The target was a bacterial protein containing a methylated-DNA-[protein]-cysteine S-methyltransferase DNA binding domain: MAKHSDELAQQILTVVDLIPRGQVASYGQVARLAGLPQHARLVGYVLKQLDAGADLPWHRVINSQGKIGLGKLDDDGANVQQQKLLAEGVAVIAGKIDLKKYQWKG

The starting binder was a 119-residue nanobody (VHH): EVQLVESGGGLVQPGRSLTLSCAASGFILEGTVNGWYRQAPGKQRELVAAIFREIFVYADSVKGRFTISRDNAKNSIYLQMNSLRPEDTALYYCARTNVYLSGGSKPVWGQGTQVTVSS

In silico complex, binder last:
Amino acid sequence: MAKHSDELAQQILTVVDLIPRGQVASYGQVARLAGLPQHARLVGYVLKQLDAGADLPWHRVINSQGKIGLGKLDDDGANVQQQKLLAEGVAVIAGKIDLKKYQWKG
Amino acid sequence: EVQLVESGGGLVQPGRSLTLSCAASGFILEGTVNGWYRQAPGKQRELVAAIFREIFVYADSVKGRFTISRDNAKNSIYLQMNSLRPEDTALYYCARTNVYLSGGSKPVWGQGTQVTVSS
Repeated sequence: MAKHSDELAQQILTVVDLIPRGQVASYGQVARLAGLPQHARLVGYVLKQLDAGADLPWHRVINSQGKIGLGKLDDDGANVQQQKLLAEGVAVIAGKIDLKKYQWKG
Repeated sequence: EVQLVESGGGLVQPGRSLTLSCAASGFILEGTVNGWYRQAPGKQRELVAAIFREIFVYADSVKGRFTISRDNAKNSIYLQMNSLRPEDTALYYCARTNVYLSGGSKPVWGQGTQVTVSS
């Protein structure tokens, strides 16, 4: 049970690590690519457990409506996910991203 | 004893094709991140292509010309290289890079196969 859960988390993190710079993927998309098509909520849970400074592109994962949802904050209270996306050239306007423009095709 | 063994390199004229093969022994490639990397003289090793499940990743410089594939029954990956250019000249390595699929497994690298594209 615990070992199985670790394996699922590892599949999810592997998919997230493959999302290209400047592109985004939805929770459901990551779940499907990880071989877990009905586990979008598990993707959210796994990414929520990561530190904001994790050396993995967790910031590229958003919901199916194009909204950022990972509430990690920096020392000034600014949203880390938004900052990382903007640094990659992904426009974030009022917490939303244009999926037609930025969604990863994987 | 885990190994990756590359083959298929050689000297070819520009515009021609080559297929590189990589056979794994001592472990199963399916379910892991597998890729081709290359290193030209004086340059850092760079990713050429990678495969994980249904995900395919390519360097911009090779998109549309190179195709990675995996044959799970043969425990092998391949790199089809079309429209070769002198800039593709490099030592090509096969690798398994399971950073997050671990149990603590180290990356596995082959010894490389030379591809030389010259008139």

Residues are numbered sequentially along each chain, not by an antibody scheme. The site centered on a helical face of the target running from Q10 to L18, together with helical L33 and A34 and the loop residues G35, L56 and W104. In the binder's CDR2, F52 initially lay against target T14, V15 and L18, with I55 and V57 also on L18 and R53 reaching target L33 and A34. In CDR3, Y100 met target L13, D17 and L56, and L101 met Q10. All structures and outcomes were computed, and none was confirmed by experiment. Each candidate was made from the working design, the best one up to that point.

The binder with I55V was predicted to roughly match the starting design. The shorter CDR2 side chain lost target V15 but kept L18, L33 and W104, which suggested that valine still covered enough of this hydrophobic patch. The edit was not carried forward.

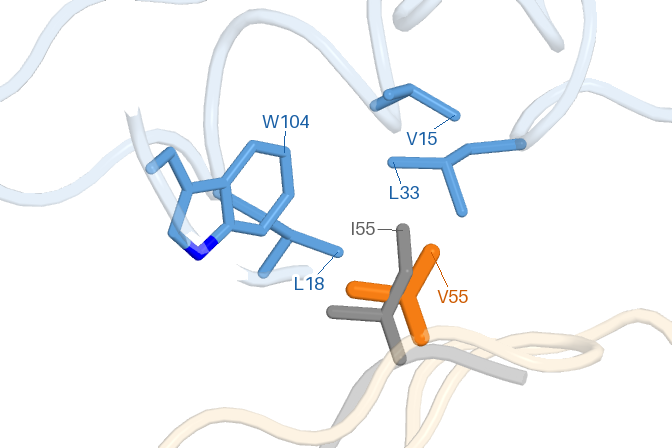
I55V beside target V15, L18, L33 and W104, with the old side chain in gray, the new one in orange and target residues in blue. Dashes in these pictures mark polar contacts in a single prediction; some don't hold up in repeat predictions, and the text doesn't count them.

The main effect of R53L was to weaken the predicted interaction greatly. Arginine had hydrogen-bonded to the backbone of target L33 and rested against A34. Leucine is shorter and has no side-chain donor, and the variant could not be placed reliably on the target. R53 was retained.

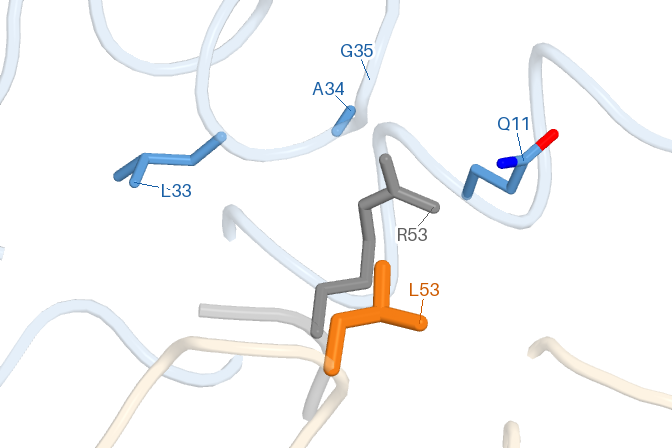
R53L beside target Q11, L33, A34 and G35.

For the R53S variant, modelled binding was far worse, and R53 again stayed. No dependable binding arrangement emerged. Serine can form hydrogen bonds, but it was probably too short to reach the target backbone as arginine had.

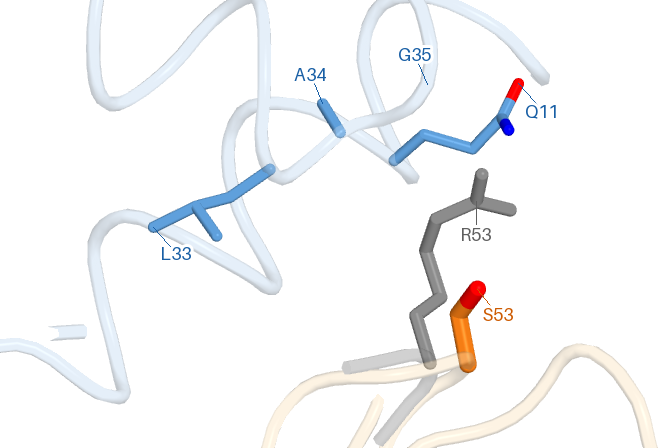
R53S with target Q11, L33, A34 and G35.

With V33L, the binder ranked above the working design in predicted binding. This CDR1 valine had only grazed target T14, whereas the longer leucine settled against it. Target Q11 also joined the interface, gaining contact with binder F52 and hydrogen bonds from R53 and the G31 backbone. Meanwhile R53 gave up its bond to the backbone of target L33, and Y100 lost target D17. The added bulk may have helped both directly and by reseating the nearby loops. This candidate became the working design.

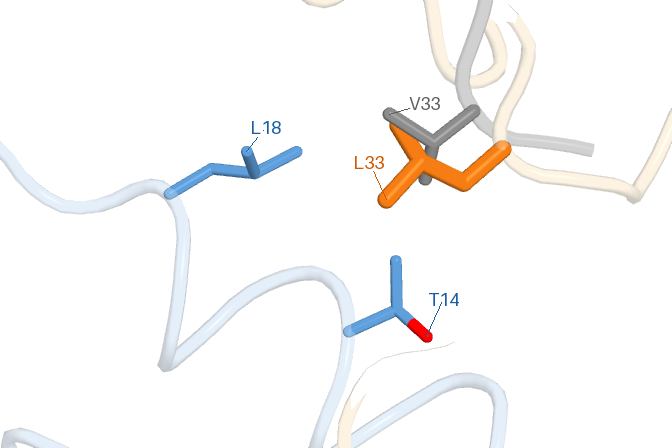
Binder edit V33L beside target T14 and L18.

Relative to the new working design, F52Y was predicted to disfavor complex formation. The ring stayed on target T14, V15 and L18 but left Q11, which also lost its hydrogen bonds to binder G31 and R53. The backbone partner of R53 switched from target A34 back to target L33. The added hydroxyl apparently disturbed the polar contacts beside the ring, and the edit was dropped.

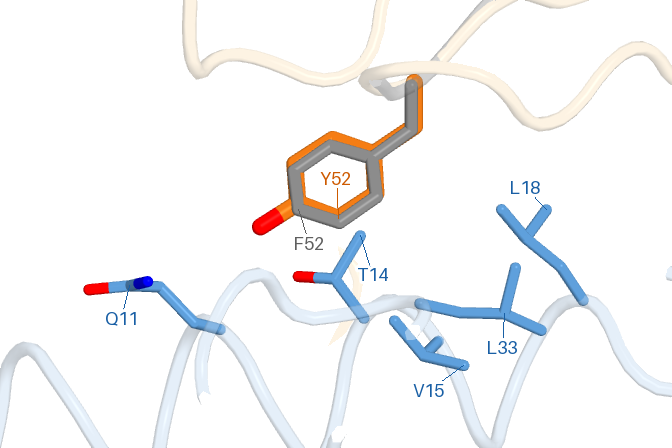
F52Y among target Q11, T14, V15, L18 and L33.

V57P hurt predicted binding severely and was discarded. The CDR2 valine had leaned on target L18, but proline scarcely reached it and the binder shifted position. Proline restricts the backbone and removes an amide hydrogen, so it may have distorted the strand supporting CDR2.

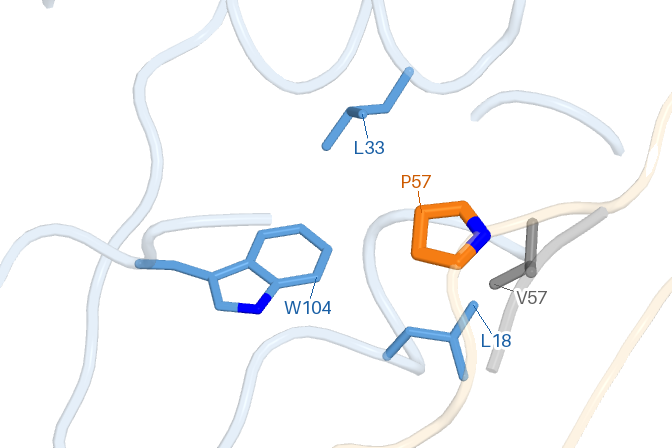
V57P near target L18, L33 and W104, with the old binder superimposed on the new pose.

The binder with F52Q was predicted to underperform the working design by a wide margin. Phenylalanine had spanned target Q11, T14, V15 and L18, while the glutamine variant yielded no trustworthy complex. A flexible polar amide was presumably a poor substitute for a flat nonpolar ring on this helix. F52 was kept.

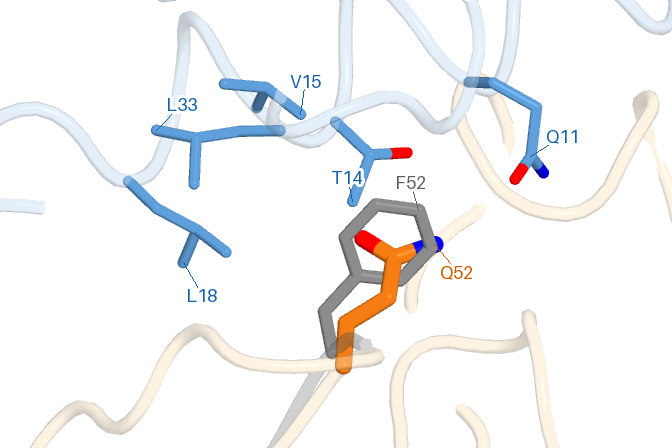
F52Q near target Q11, T14, V15, L18 and L33, with the variant superimposed on the earlier design's pose.

The consequence of R53Y was a much weaker modelled interaction, and the edit was rejected. Arginine had hydrogen-bonded to target Q11 and the A34 backbone while lying along A34 and G35. With tyrosine, the binder's placement became uncertain. A rigid ring with one hydroxyl probably could not bridge those partners as a guanidinium group on a flexible chain could.

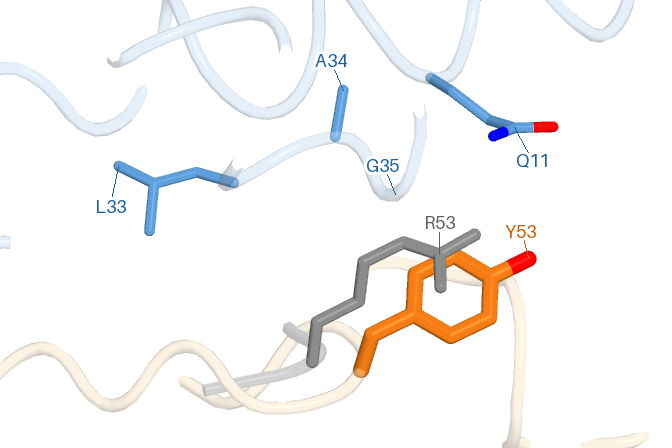
R53Y beside target Q11, L33, A34 and G35.

For the G31T variant, the interface was predicted to bind better. This CDR1 position made a backbone hydrogen bond to target Q11 both before and after the edit, so the contacts did not explain the gain. One possibility was that threonine, being less flexible than glycine, steadied the loop. G31T joined V33L in the working design.

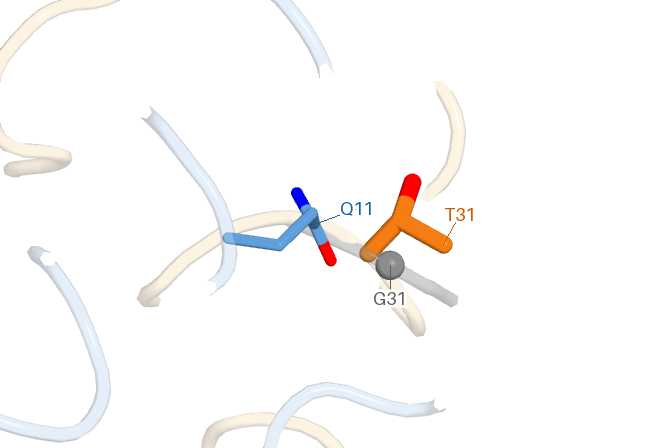
G31T beside target Q11.

With V57K, the binder ranked alongside the working design in predicted binding. By this stage valine only brushed target L18, and lysine did the same. Tolerance of a long, charged side chain suggested a peripheral position, consistent with proline having acted through the backbone. The edit was not adopted.

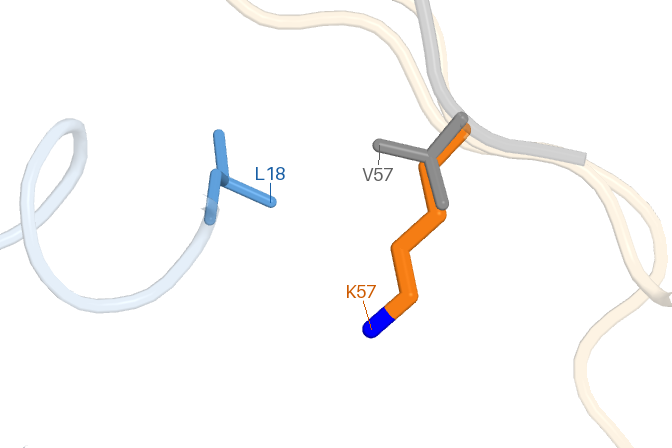
V57K beside target L18.

Relative to the working design, N98T seemed to leave predicted complex formation unaffected. This CDR3 residue exchanged a hydrogen bond to target T14 for contact with Q10, and the binder moved. Binder V99 gained target L13 and T14, and L101 gained Q49. In return, T31 lost its bond to target Q11, F52 lost L18 and Y100 no longer lay against Q10. Gains and losses may have balanced, and N98 stayed.

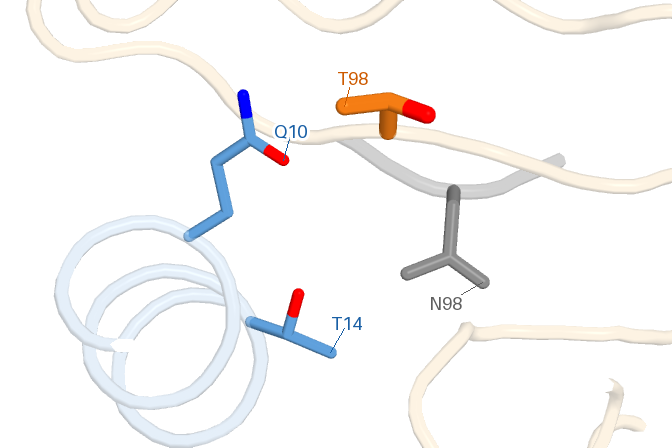
N98T with target Q10 and T14.

T31Y hurt modelled binding and was set aside. The backbone hydrogen bond to target Q11 survived, and the only loss was elsewhere, in the packing of binder Y100 against target Q10. The local contacts gave no clear cause, although the large ring may have suited the loop less well than compact threonine.

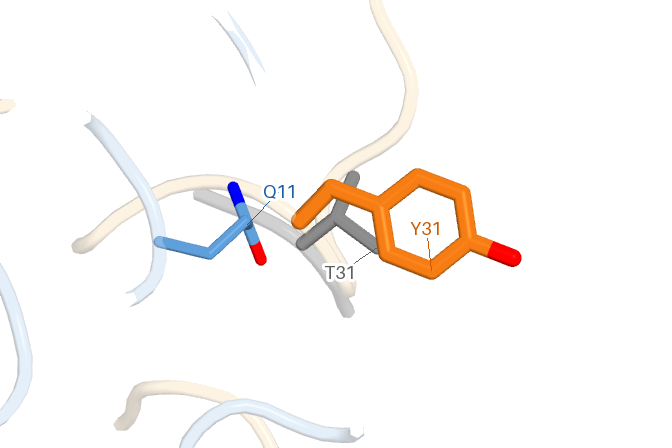
T31Y beside target Q11.

The binder with Y100R was expected to underperform the working design. The CDR3 tyrosine had lain against target Q10, L13 and L56, with its backbone hydrogen-bonded to Q10, whereas arginine merely skimmed L13. Binder V99 gained target L13 and T14, the bond from T31 to target Q11 became simple contact, and F52 lost L18. Similar changes had been tolerated with N98T, so the penalty may instead have come from bringing a charge near the target's leucines. Y100 was retained.

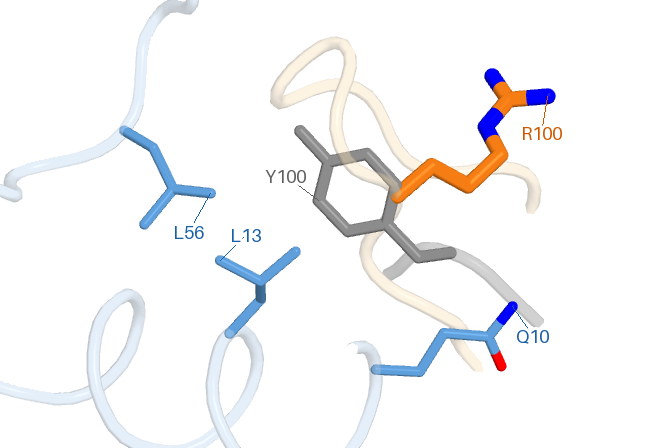
Y100R with target Q10, L13 and L56.

V99L left the predicted interaction essentially unchanged. The CDR3 valine had made only glancing contact with target Q10, T14 and D17, and leucine made no persistent contact. The position apparently contributed little in this arrangement, and the edit was not kept.

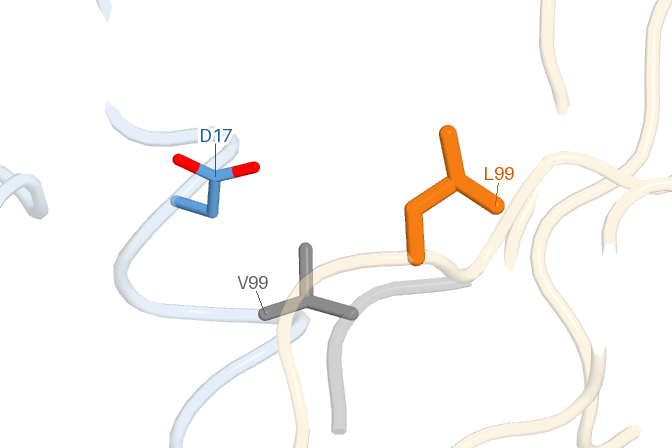
V99L near target D17.

For F52Y, now made in the design carrying G31T, computed binding was far worse. Tyrosine again kept target T14, V15 and L18 but lost Q11, and the hydrogen bonds to Q11 from binder R53 and the T31 backbone disappeared. The same disruption in both backgrounds supported the inference that the hydroxyl interfered around Q11. Phenylalanine remained.

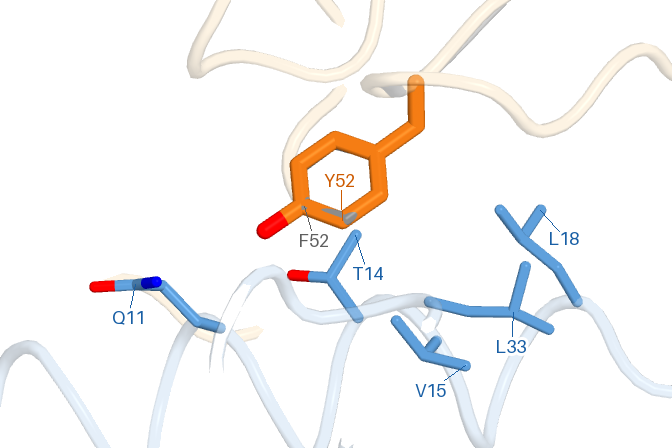
F52Y beside target Q11, T14, V15, L18 and L33.

With R53N, the binder ranked far below the working design in predicted binding. Arginine had linked target Q11 to the A34 backbone, and without it no reliable complex was obtained. Asparagine offers a donor but lacks arginine's length and charge, as did the other replacements, so either property or both may have mattered. The edit was discarded.

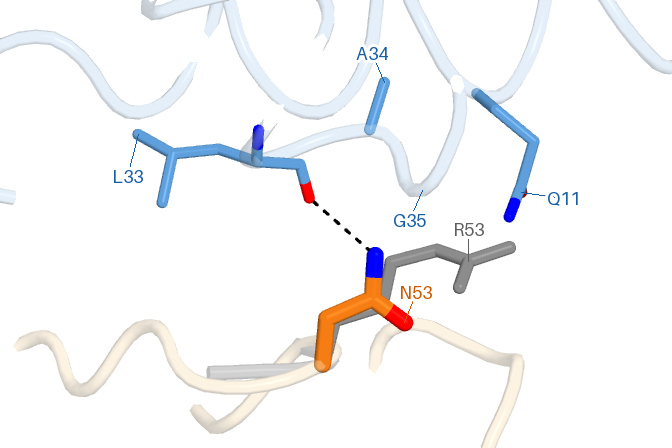
R53N with target Q11, L33, A34 and G35.

Relative to the working design, I55Y strongly disfavored modelled complex formation. Isoleucine had fitted against target V15, L18, L33 and W104, whereas the tyrosine variant found no well-defined position. Since the smaller valine had been tolerated, tyrosine was probably too bulky or too polar for this patch. I55 stayed.

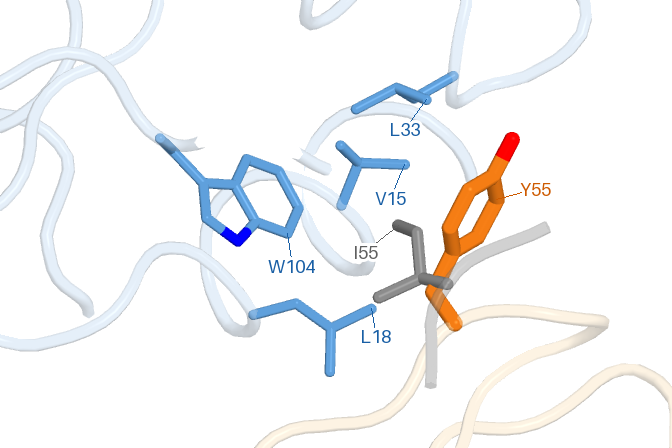
I55Y among target V15, L18, L33 and W104.

Y100V seemed not to matter for predicted binding and was not adopted. Valine kept none of tyrosine's contacts with target Q10, L13 and L56, although binder V99 gained contact with T14. The ring therefore appeared dispensable, suggesting that the Y100R penalty owed more to introducing arginine than to removing tyrosine.

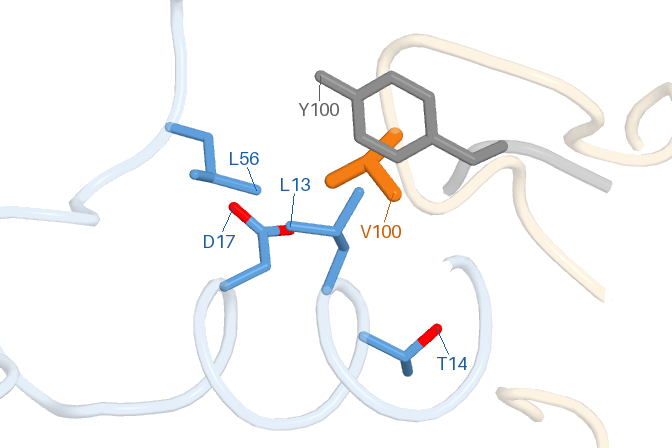
Y100V near target L13, T14, D17 and L56, with the old binder superimposed on the new pose.

The best design overall was G31T+V33L, which had a confidently modelled interface and was predicted to bind far better than the starting nanobody: EVQLVESGGGLVQPGRSLTLSCAASGFILETTLNGWYRQAPGKQRELVAAIFREIFVYADSVKGRFTISRDNAKNSIYLQMNSLRPEDTALYYCARTNVYLSGGSKPVWGQGTQVTVSS

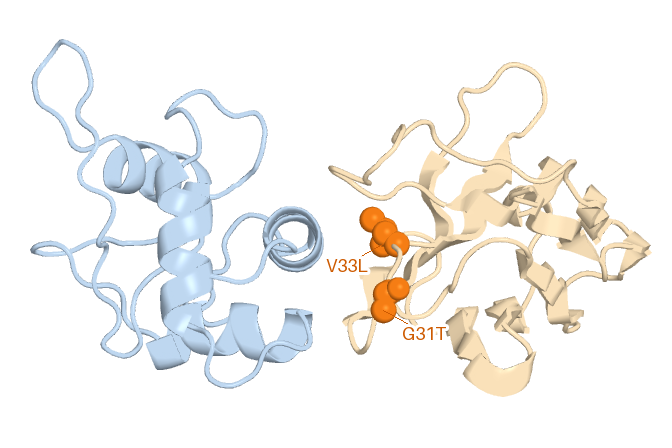
The whole final complex, with the target in pale blue, the binder in pale orange and the side chains from G31T+V33L as orange spheres.

Against this target, the predictions favored a nonpolar core on the helix around T14, V15 and L18, bordered by hydrogen bonds to Q11 and the A34 backbone. The binder's CDR2 carried the interface. Position 52 did best with phenylalanine, a ring without a hydroxyl, and position 53 with arginine, which reached both polar partners. Position 55 suited a branched aliphatic side chain, isoleucine or valine, against target L18, L33 and W104. In CDR1, the predictions preferred leucine to valine at binder position 33, where it first met target T14 and finally rested on L18. They also preferred threonine to glycine or tyrosine at position 31, whose backbone bonded to target Q11.

CDR3 was more forgiving: binder N98 and Y100 hydrogen-bonded to target T14 and Q10, respectively, yet each could be replaced without a clear predicted cost. The predictions argued against tyrosine or glutamine at binder position 52, any tested replacement of R53, tyrosine at 31 or 55, proline at 57 and arginine at 100.